# Nanobody variants against inorganic diphosphatase

A histidine on a surface strand of inorganic diphosphatase marks the site studied here. Around it lie hydrophobic side chains, charged groups and stretches of backbone available for hydrogen bonding.

Target sequence: MQEFTDAKTFLGKMVHIKIDRPKGSSHPKSPDLIYKVNYGYVPDVKAPDGDELDAYLLGVDKPVEEFVGVCIAVIHRTNDNDDKLIIVPEGKEYSDEEIRELTYFQEQYFKSEIIRK

Starting nanobody (VHH): QVQLQESGGGLVQPGGSLRLSCAASGFTISDSFMSWVRQAPGEGREWVSSIAGSRGYKYYADSVKGRFTIARDNVKNTLYLLMDSLKSDDTAVYYCAKSYSFTRDNVDATYWGQGTQVTVSS

Predicted structure:
């Protein structure tokens, strides 16, 4: 049984994610935070903070409940040591600038690095 | 306690068919990302097929596409691999796995079964 998994180990892999914040939904504790992209987590995988490892799903315009896609990057939040996967449909490519733009709605409040394979 | 038990392997001639089963306990297979992985003698593990999520999206390695079918029975909580047109290259121990990610050459999984032997020989 694996307690915690380093987010960087997902780079380049097909990953199953569940979406608990569909595109267009609001954050339950911050109602002004509207998710501009589908956002969720990797089931059965714990981040160091004890919660599931979170993920952004880019390139899917409709709200969805789950997805299998490629992890192309990790957002490493340096001020609270929290990682987020960037999952995209197979064959889609995104620049660091595009990732920043698409995730800005939430990531603007954190200091972070984008990690590639 | 999560347990996975494979069965249905055996000796079969080239061109033949087998159905592998993986009985799961301790979790609900229909909510999971399940994979079949094989290992030939002296080789590393090779991803074969996966079935994901409640919608049951299916994924296959190129080497088995069109010949193998992954399926599940949610009532019996059992994963299947239906293997047709078997070749000698398909000879391996076949494992089922409760997985969370994969590549062509690897599967990352929380739980593995014990394996069932498939031998394709004339």
């Amino acid at each position: 049984m694996q307690e915690f998994t380093d987010a960087k180990t997902f780079l380049g892999k097909m990953v199953h994610i569940k979406i608990d914040r569909p595109k267009g939904s609001s954050h339950p504790k911050s109602p002004d935070l509207i998710y501009k992209v589908n956002y969720g987590y990797v089931p059965d995988v714990k981040a160091p903070d004890g919660d599931e490892l979170d993920a952004y799903l880019l390139g899917v315009d409709k709200p969805v409940e789950e997805f299998v896609g490629v992890c192309i990057a990790v957002i490493h939040r340096t001020n609270d040591n929290d990682d987020k996967l960037i999952i995209v449909p197979e064959g889609k490519e995104y620049s660091d600038e595009e990732i920043r733009e698409l995730t800005y709605f939430q990531e603007q409040y954190f200091k972070s690095e984008i990690i590639r394979k | 306690q999560v347990q996975l038990q494979e069965s249905g392997g055996g000796l079969v001639q080239p061109g033949g068919s087998l159905r592998l089963s993986c009985a799961a306990s301790g979790f609900t297979i229909s909510d999971s990302f399940m994979s079949w992985v094989r290992q030939a003698p002296g080789e590393g593990r090779e991803w074969v097929s996966s079935i994901a999520g409640s919608r049951g999206y299916k994924y296959y390695a190129d080497s088995v596409k069109g010949r193998f079918t992954i399926a599940r029975d949610n009532v019996k909580n059992t994963l299947y691999l239906l293997m047709d047109s078997l070749k000698s290259d398909d000879t391996a121990v076949y494992y089922c796995a409760k997985s969370y990610s994969f590549t062509r050459d690897n599967v990352d999984a929380t739980y593995w079964g014990q394996g069932t032997q498939v031998t394709v020989s004339s």

Every structure and outcome reflects a computed picture of the interface, and none comes from an experiment. Residues are numbered sequentially along each chain, not by an antibody scheme.

That histidine, target H16, rests against binder F33 in CDR1. CDR2 meets target E66 and V68, while CDR3 covers the region around target F10 and M14 and forms salt bridges with target K13 and D44. Each variant is built on and compared with the baseline, the best design so far.

## 1. S54N/S101E

Binder S54 in CDR2 hydrogen-bonds to target E66, and S101 in CDR3 nestles among target F10, K13 and V15. Incorporating S54N/S101E is predicted to reduce affinity sharply. The model finds no reliable binding arrangement. A long, charged glutamate may fit poorly in the partly hydrophobic space around position 101, but its effect cannot be separated from that of S54N.

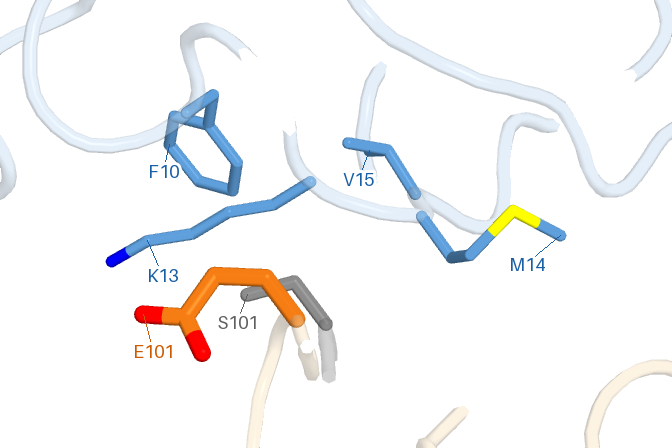
S101E beside target F10, K13, M14 and V15, with the old side chain gray, the new one orange and target residues blue. Here and below, any dashes link polar atoms that lie close in one sampled model; the description keeps to bonds found in a majority of the models.

## 2. F33I/F102S

Binder F33 lies against target H16, while F102 in CDR3 rests on target M14 and pairs with its backbone. With F33I/F102S, the nanobody is expected to bind far more weakly than the baseline. Its placement becomes uncertain. Serine keeps the backbone groups needed for pairing, so lost hydrophobic cover over M14 is a plausible cause, although the branched isoleucine could also contribute.

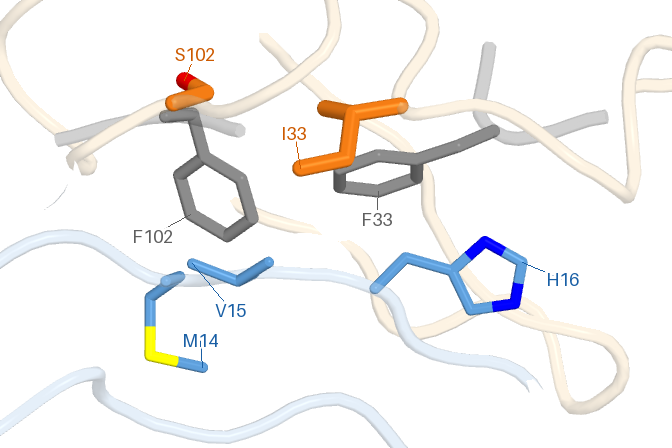
F102S and F33I with target M14, V15 and H16.

## 3. Y100G

Binder Y100 in CDR3 hydrogen-bonds to target Q2 and leans on target F10 and V45. Engineered into the baseline, Y100G greatly loosens predicted binding. No dependable complex emerges. Glycine removes the whole side chain and makes the loop more flexible, so the tyrosine probably serves as a hydrophobic anchor and may also help CDR3 hold its shape.

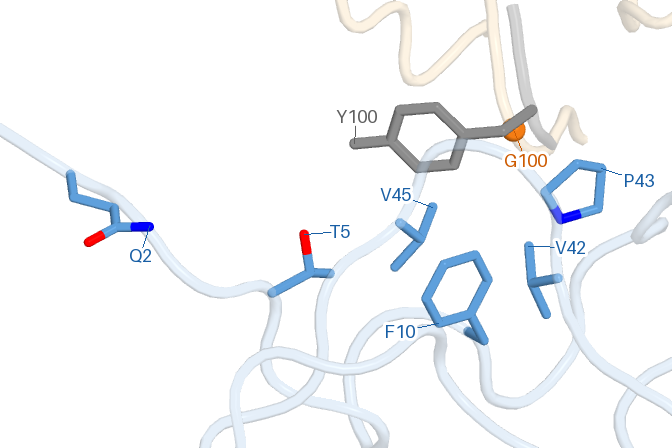
Y100G with target Q2, T5, F10, V42, P43 and V45.

## 4. F33L

The aromatic ring of binder F33 in CDR1 contacts target H16. Due to F33L, the modelled interaction is reinforced, and this variant becomes the baseline. L33 keeps the H16 contact, and binder Y59 now also reaches target M14. The smaller leucine may still cover the histidine while letting neighbouring CDR2 settle closer to the target.

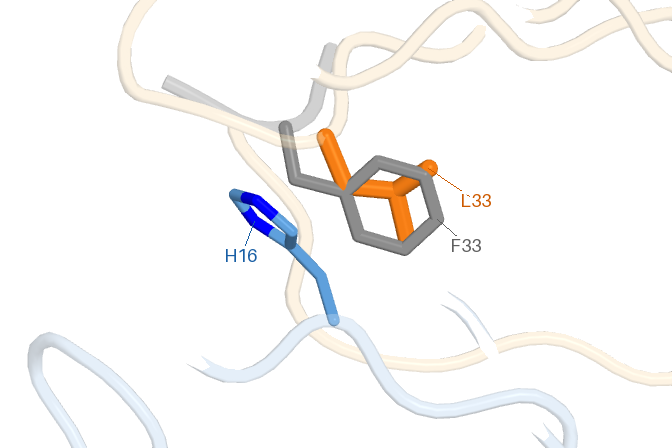
F33L beside target H16.

## 5. K58T/T110D

Binder K58 in CDR2 has no consistent target contact, and T110 in CDR3 only grazes target D44. For K58T/T110D, the call is weaker predicted binding. Neither new residue engages the target steadily. Binder L33 loses target H16, Y100 loses a backbone hydrogen bond to that histidine, and S101 loses target V15. An aspartate near D44 could repel it and shift CDR3, though K58T may share the blame.

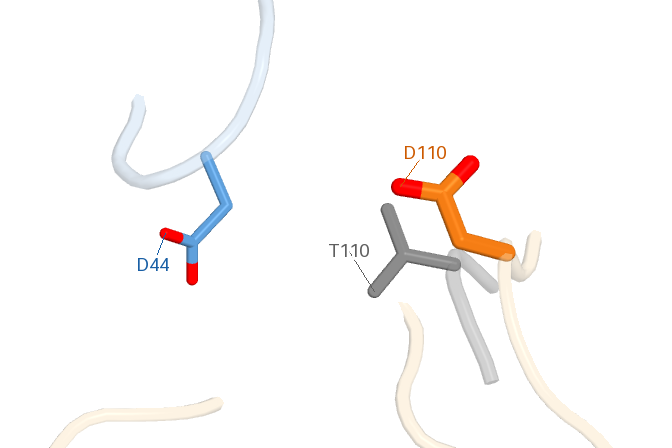
T110D beside target D44.

## 6. D108R

Binder D108 in CDR3 forms a salt bridge with target K13. The modelled grip of the D108R variant loosens severely. The nanobody can no longer be placed with confidence. Charge reversal is the likely reason, since it replaces an attractive pair with a long, positive side chain facing a lysine.

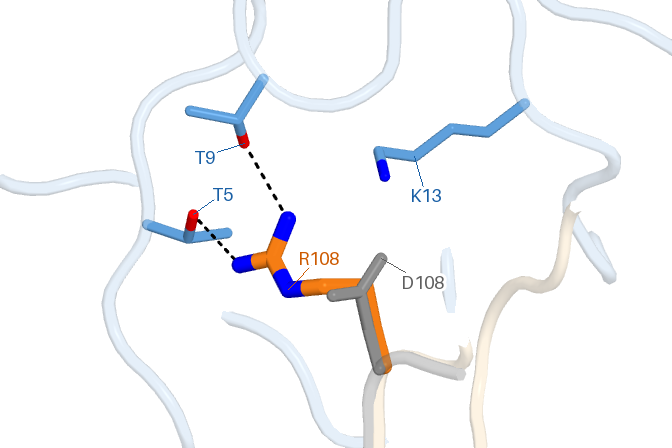
D108R with target T5, T9 and K13.

## 7. K98Y/T103H

In CDR3, binder K98 makes a salt bridge with target D44, and T103 sits against target K13. Incorporating K98Y/T103H is expected to reduce affinity. H103 still meets K13, but Y98 merely brushes D44. Binder Y57 gains target V68, while the Y100 backbone bond to target H16 and the S101 contact with target V15 disappear. Losing the charge pair probably matters, although neither mutation is tested alone.

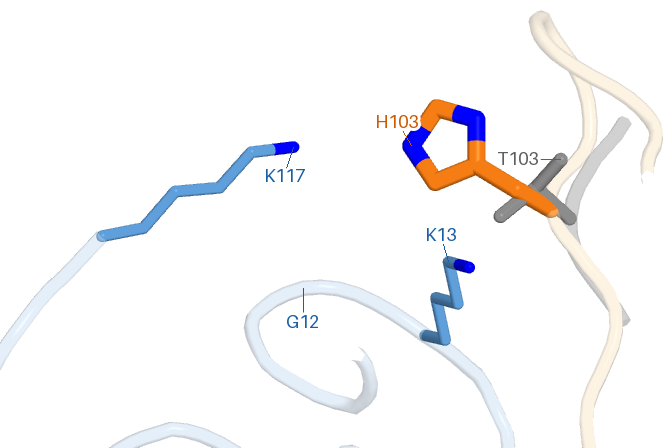
T103H with target G12, K13 and K117.

## 8. D108W

Binder D108, the acidic partner of target K13, is exchanged for a large, neutral tryptophan. The D108W variant is computed to bind more weakly than the baseline. W108 lies against K13 without a salt bridge, binder Y100 loses its backbone bond to target H16, and S101 slips off target V15. The penalty is milder than with arginine, perhaps because tryptophan can rest along the lysine without repelling it.

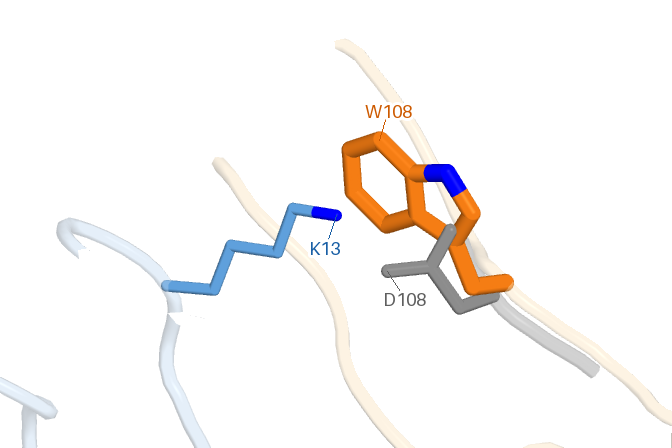
D108W beside target K13.

## 9. S32A/S54R/D105G

Binder S32 in CDR1 skims target H16, S54 hydrogen-bonds to target E66, and D105 in CDR3 has no lasting target contact. Engineered into the baseline, S32A/S54R/D105G tightens predicted binding, and all three mutations carry forward.

A32 remains marginal at H16, G105 stays free of the target, and R54 retains only a backbone hydrogen bond to E66, with no salt bridge. These contacts do not explain the gain.

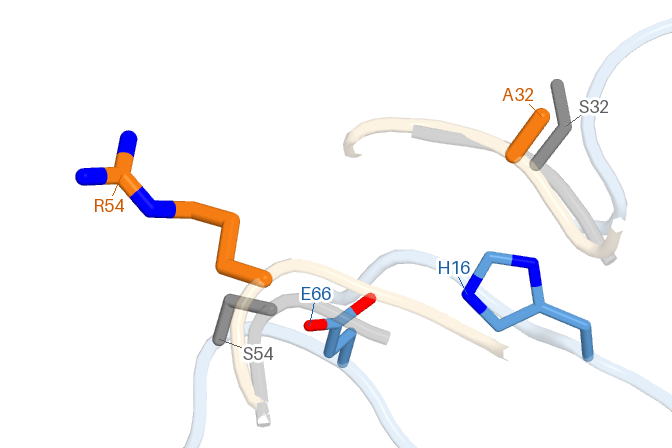
S54R and S32A with target H16 and E66.

## 10. L33F/R54S

Binder L33 covers target H16, and R54 has its backbone hydrogen bond to target E66. Both revert to their starting residues. Due to L33F/R54S, the predicted interaction is badly undermined. F33 still touches H16 and S54 recovers its additional bond to E66, so the contacts offer no clear cause. The earlier result for F33L alone suggests that restoring phenylalanine accounts for at least part of the loss.

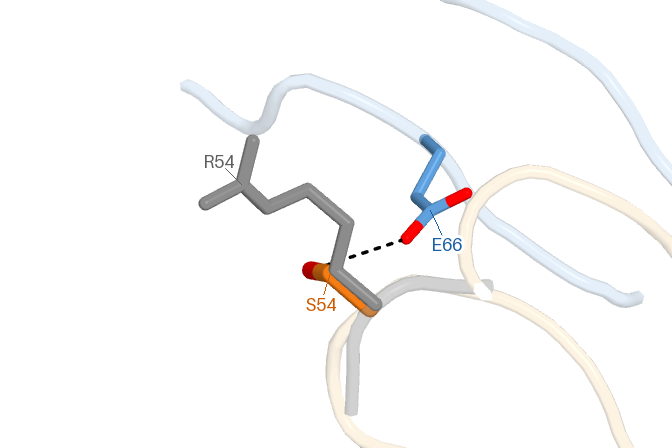
R54S beside target E66.

## 11. I29F/R54S

Binder I29 in CDR1 has no stable target contact, while R54 keeps its backbone hydrogen bond to target E66. For I29F/R54S, the call is stronger predicted binding, making this the new baseline.

Neither F29 nor S54 contacts the target steadily. Elsewhere, binder D31 trades a backbone hydrogen bond to target K18 for a salt bridge, A52 meets target H16, and Y57 meets target V68. F29 may reshape the loops from within, though it is not tested alone. R54S appears in both this variant and the previous one, which points further toward L33F as the problem there.

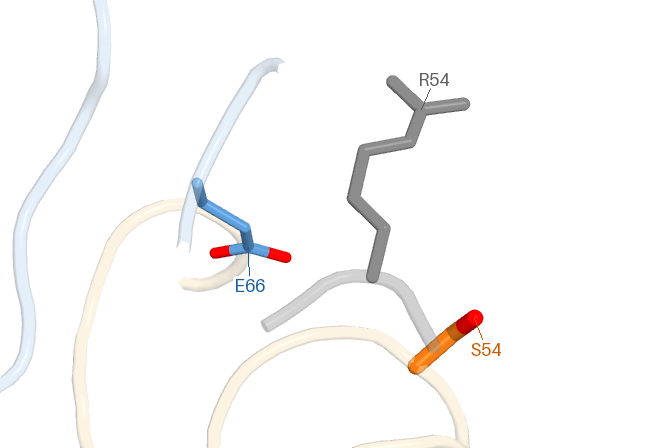
R54S with target E66.

## 12. D31N/L33Y

In CDR1, binder D31 pairs with the charge of target K18, and L33 rests on target H16. The predicted grip of the D31N/L33Y variant loosens drastically. No trustworthy arrangement is found. Asparagine cannot sustain a salt bridge, and tyrosine puts an aromatic ring where leucine fares better than phenylalanine. Either change, or both, could be responsible.

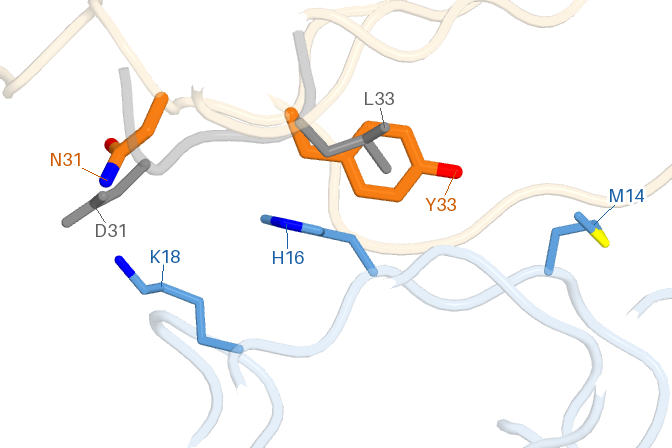
D31N and L33Y with target M14, H16 and K18.

## 13. F102M/D108T

Binder F102 pairs with the backbone of target M14 and covers both M14 and V68, while D108 bridges to target K13. Incorporating F102M/D108T is predicted to cut affinity steeply. The model cannot settle on a complex. Methionine is hydrophobic but lacks a broad, rigid face, and threonine lacks a negative charge, so packing and electrostatic attraction may suffer together.

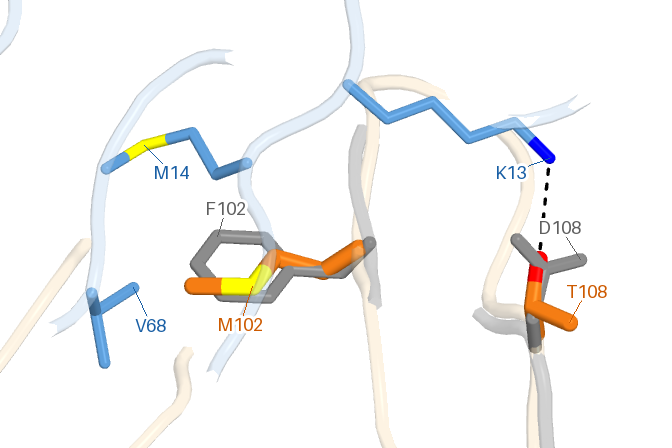
F102M and D108T with target K13, M14 and V68.

## 14. A32Y/Y59A/S101I

Binder A32 lightly touches target H16, Y59 in CDR2 spans target M14 and V68, and S101 fits among target F10, K13 and V15. The A32Y/Y59A/S101I variant is expected to bind much more weakly than the baseline. Its new contacts are too uncertain to read. Larger residues at 32 and 101 may crowd the interface, while alanine at 59 would strip cover from a hydrophobic patch.

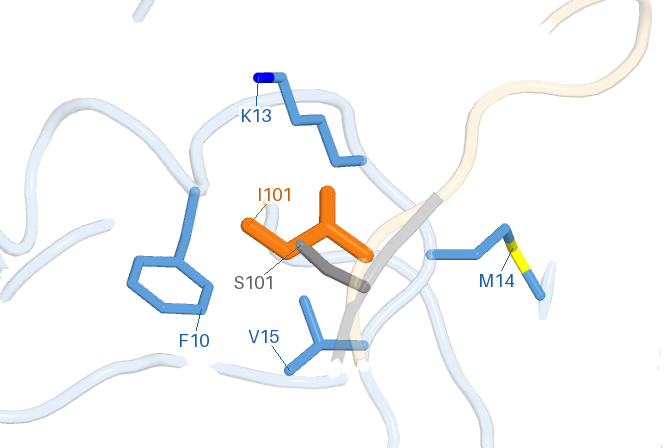
S101I with target F10, K13, M14 and V15.

## 15. Y59F/K98N/T110R

Binder Y59 lies over target M14 and V68. K98 forms a salt bridge with target D44, which T110 just reaches. Engineered into the baseline, Y59F/K98N/T110R loosens modelled binding.

F59 preserves the ring's contacts, but N98 lets go of D44, and R110 only grazes it. Binder D31 gains hydrogen bonding to target H16, as do S54 and R55 to target E66. However, binder L33 and the Y100 backbone release H16, and S101 releases target V15. As with K98Y, the missing salt bridge is a likely contributor, and a nearby arginine does not appear to replace it.

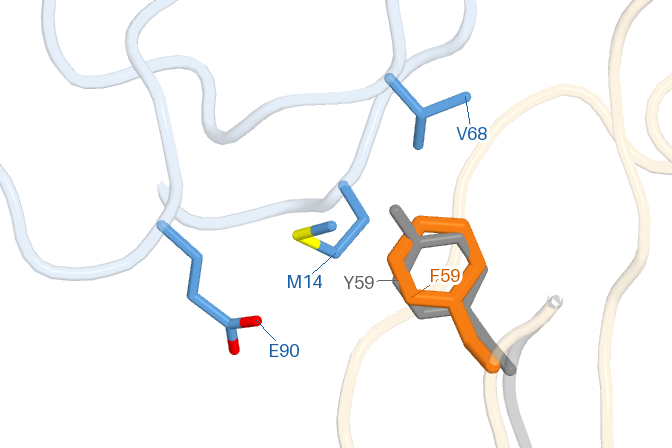
Y59F with target M14, V68 and E90.

## 16. S101D/F102R

Binder S101 sits against target F10, K13 and V15, and F102 covers target M14 and V68. Due to S101D/F102R, the computed interaction is heavily undermined. No convincing binding geometry remains. Both mutations bring charge to a largely hydrophobic surface, where shedding water would probably cost more than any new pairing returns.

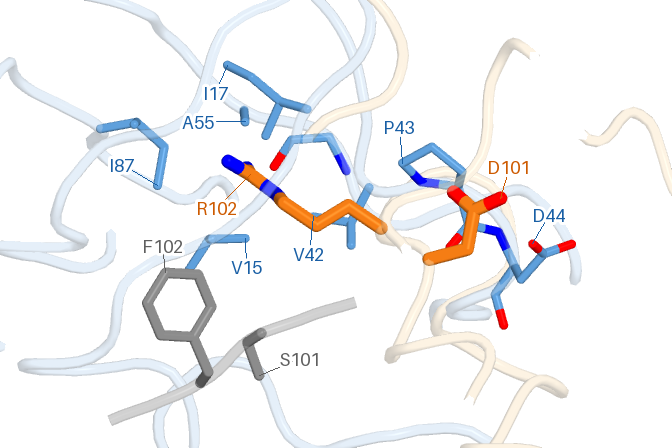
F102R and S101D laid onto the earlier design's pose, with target residues including V15, I17, V42, D44 and D54.

## 17. A52L

The small methyl group of binder A52 in CDR2 touches target H16. The expected grip of the A52L variant loosens greatly. L52 reaches target E66 and V68 as well as H16, but binder Y57 loses V68. Leucine probably acts as a wedge, making contacts of its own while displacing a better-placed neighbour.

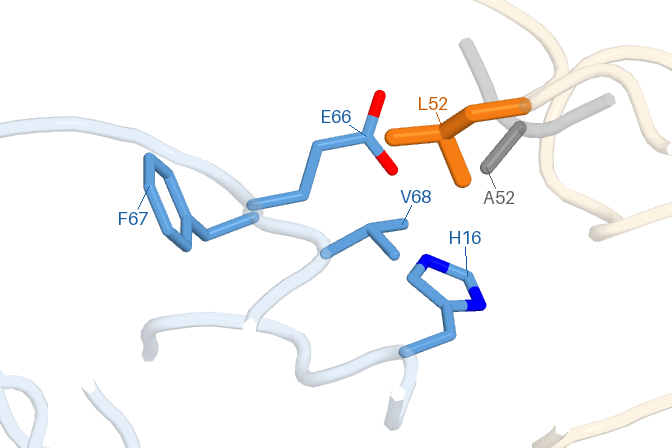
A52L with target H16, E66, F67 and V68.

## 18. D31Q/Y59W/F102I

Binder D31 bridges to target K18, while Y59 and F102 share the patch formed by target M14 and V68. For D31Q/Y59W/F102I, the call is far weaker predicted binding. The model gives no reliable placement. Glutamine removes a charge, tryptophan adds bulk, and isoleucine replaces a flat ring with a branched chain. Any of these could disturb the fit.

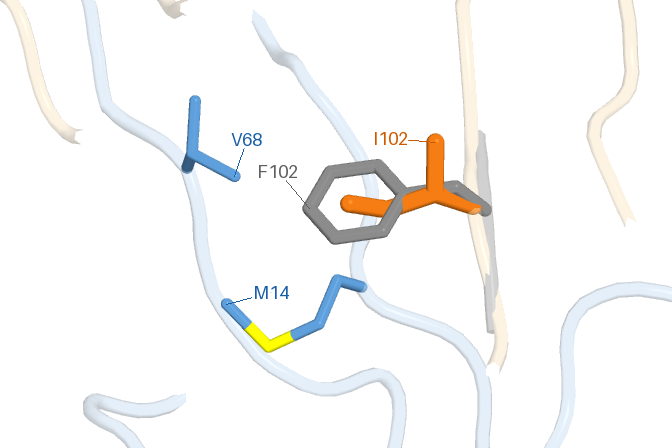
F102I with target M14 and V68.

## What the target wants from a binder

The best design is variant 11, which differs from the start by I29F/S32A/F33L/D105G. It is predicted to bind far better than the starting nanobody, and its interface is modelled with confidence.

Final sequence: QVQLQESGGGLVQPGGSLRLSCAASGFTFSDALMSWVRQAPGEGREWVSSIAGSRGYKYYADSVKGRFTIARDNVKNTLYLLMDSLKSDDTAVYYCAKSYSFTRGNVDATYWGQGTQVTVSS

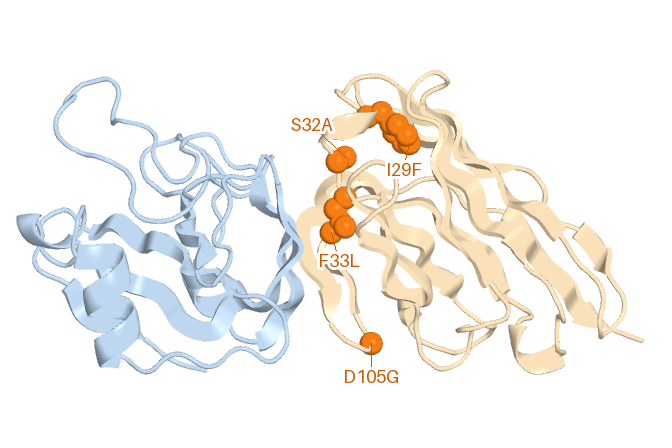
The whole final complex, with the target pale blue, the binder pale orange and side chains that differ from the start as orange spheres.

The predictions favor a CDR3 that pairs with the target strand, through backbone hydrogen bonds from binder Y100 to target H16 and from binder F102 to target M14. Aromatic residues cover the surrounding surface: Y100 on target F10 and V45, Y59 and F102 on target M14 and V68, and Y57 along target E66, F67 and V68. Of these rings, only Y100 is tested on its own.

Modest size is favored where the fit appears close. Leucine at binder position 33 and alanine at 52 suit target H16. Serine appears to suit 101, although every replacement there comes with other mutations. Complementary charges complete the interface, with binder D31, K98 and D108 facing target K18, D44 and K13, respectively. Binder F29, A32 and G105 belong to the favored design, but their individual roles remain unresolved.

The predictions disfavor removing the aromatic cover, adding bulk beside target H16, placing charges at binder positions 101 and 102, and neutralizing or reversing the binder's salt-bridging charges.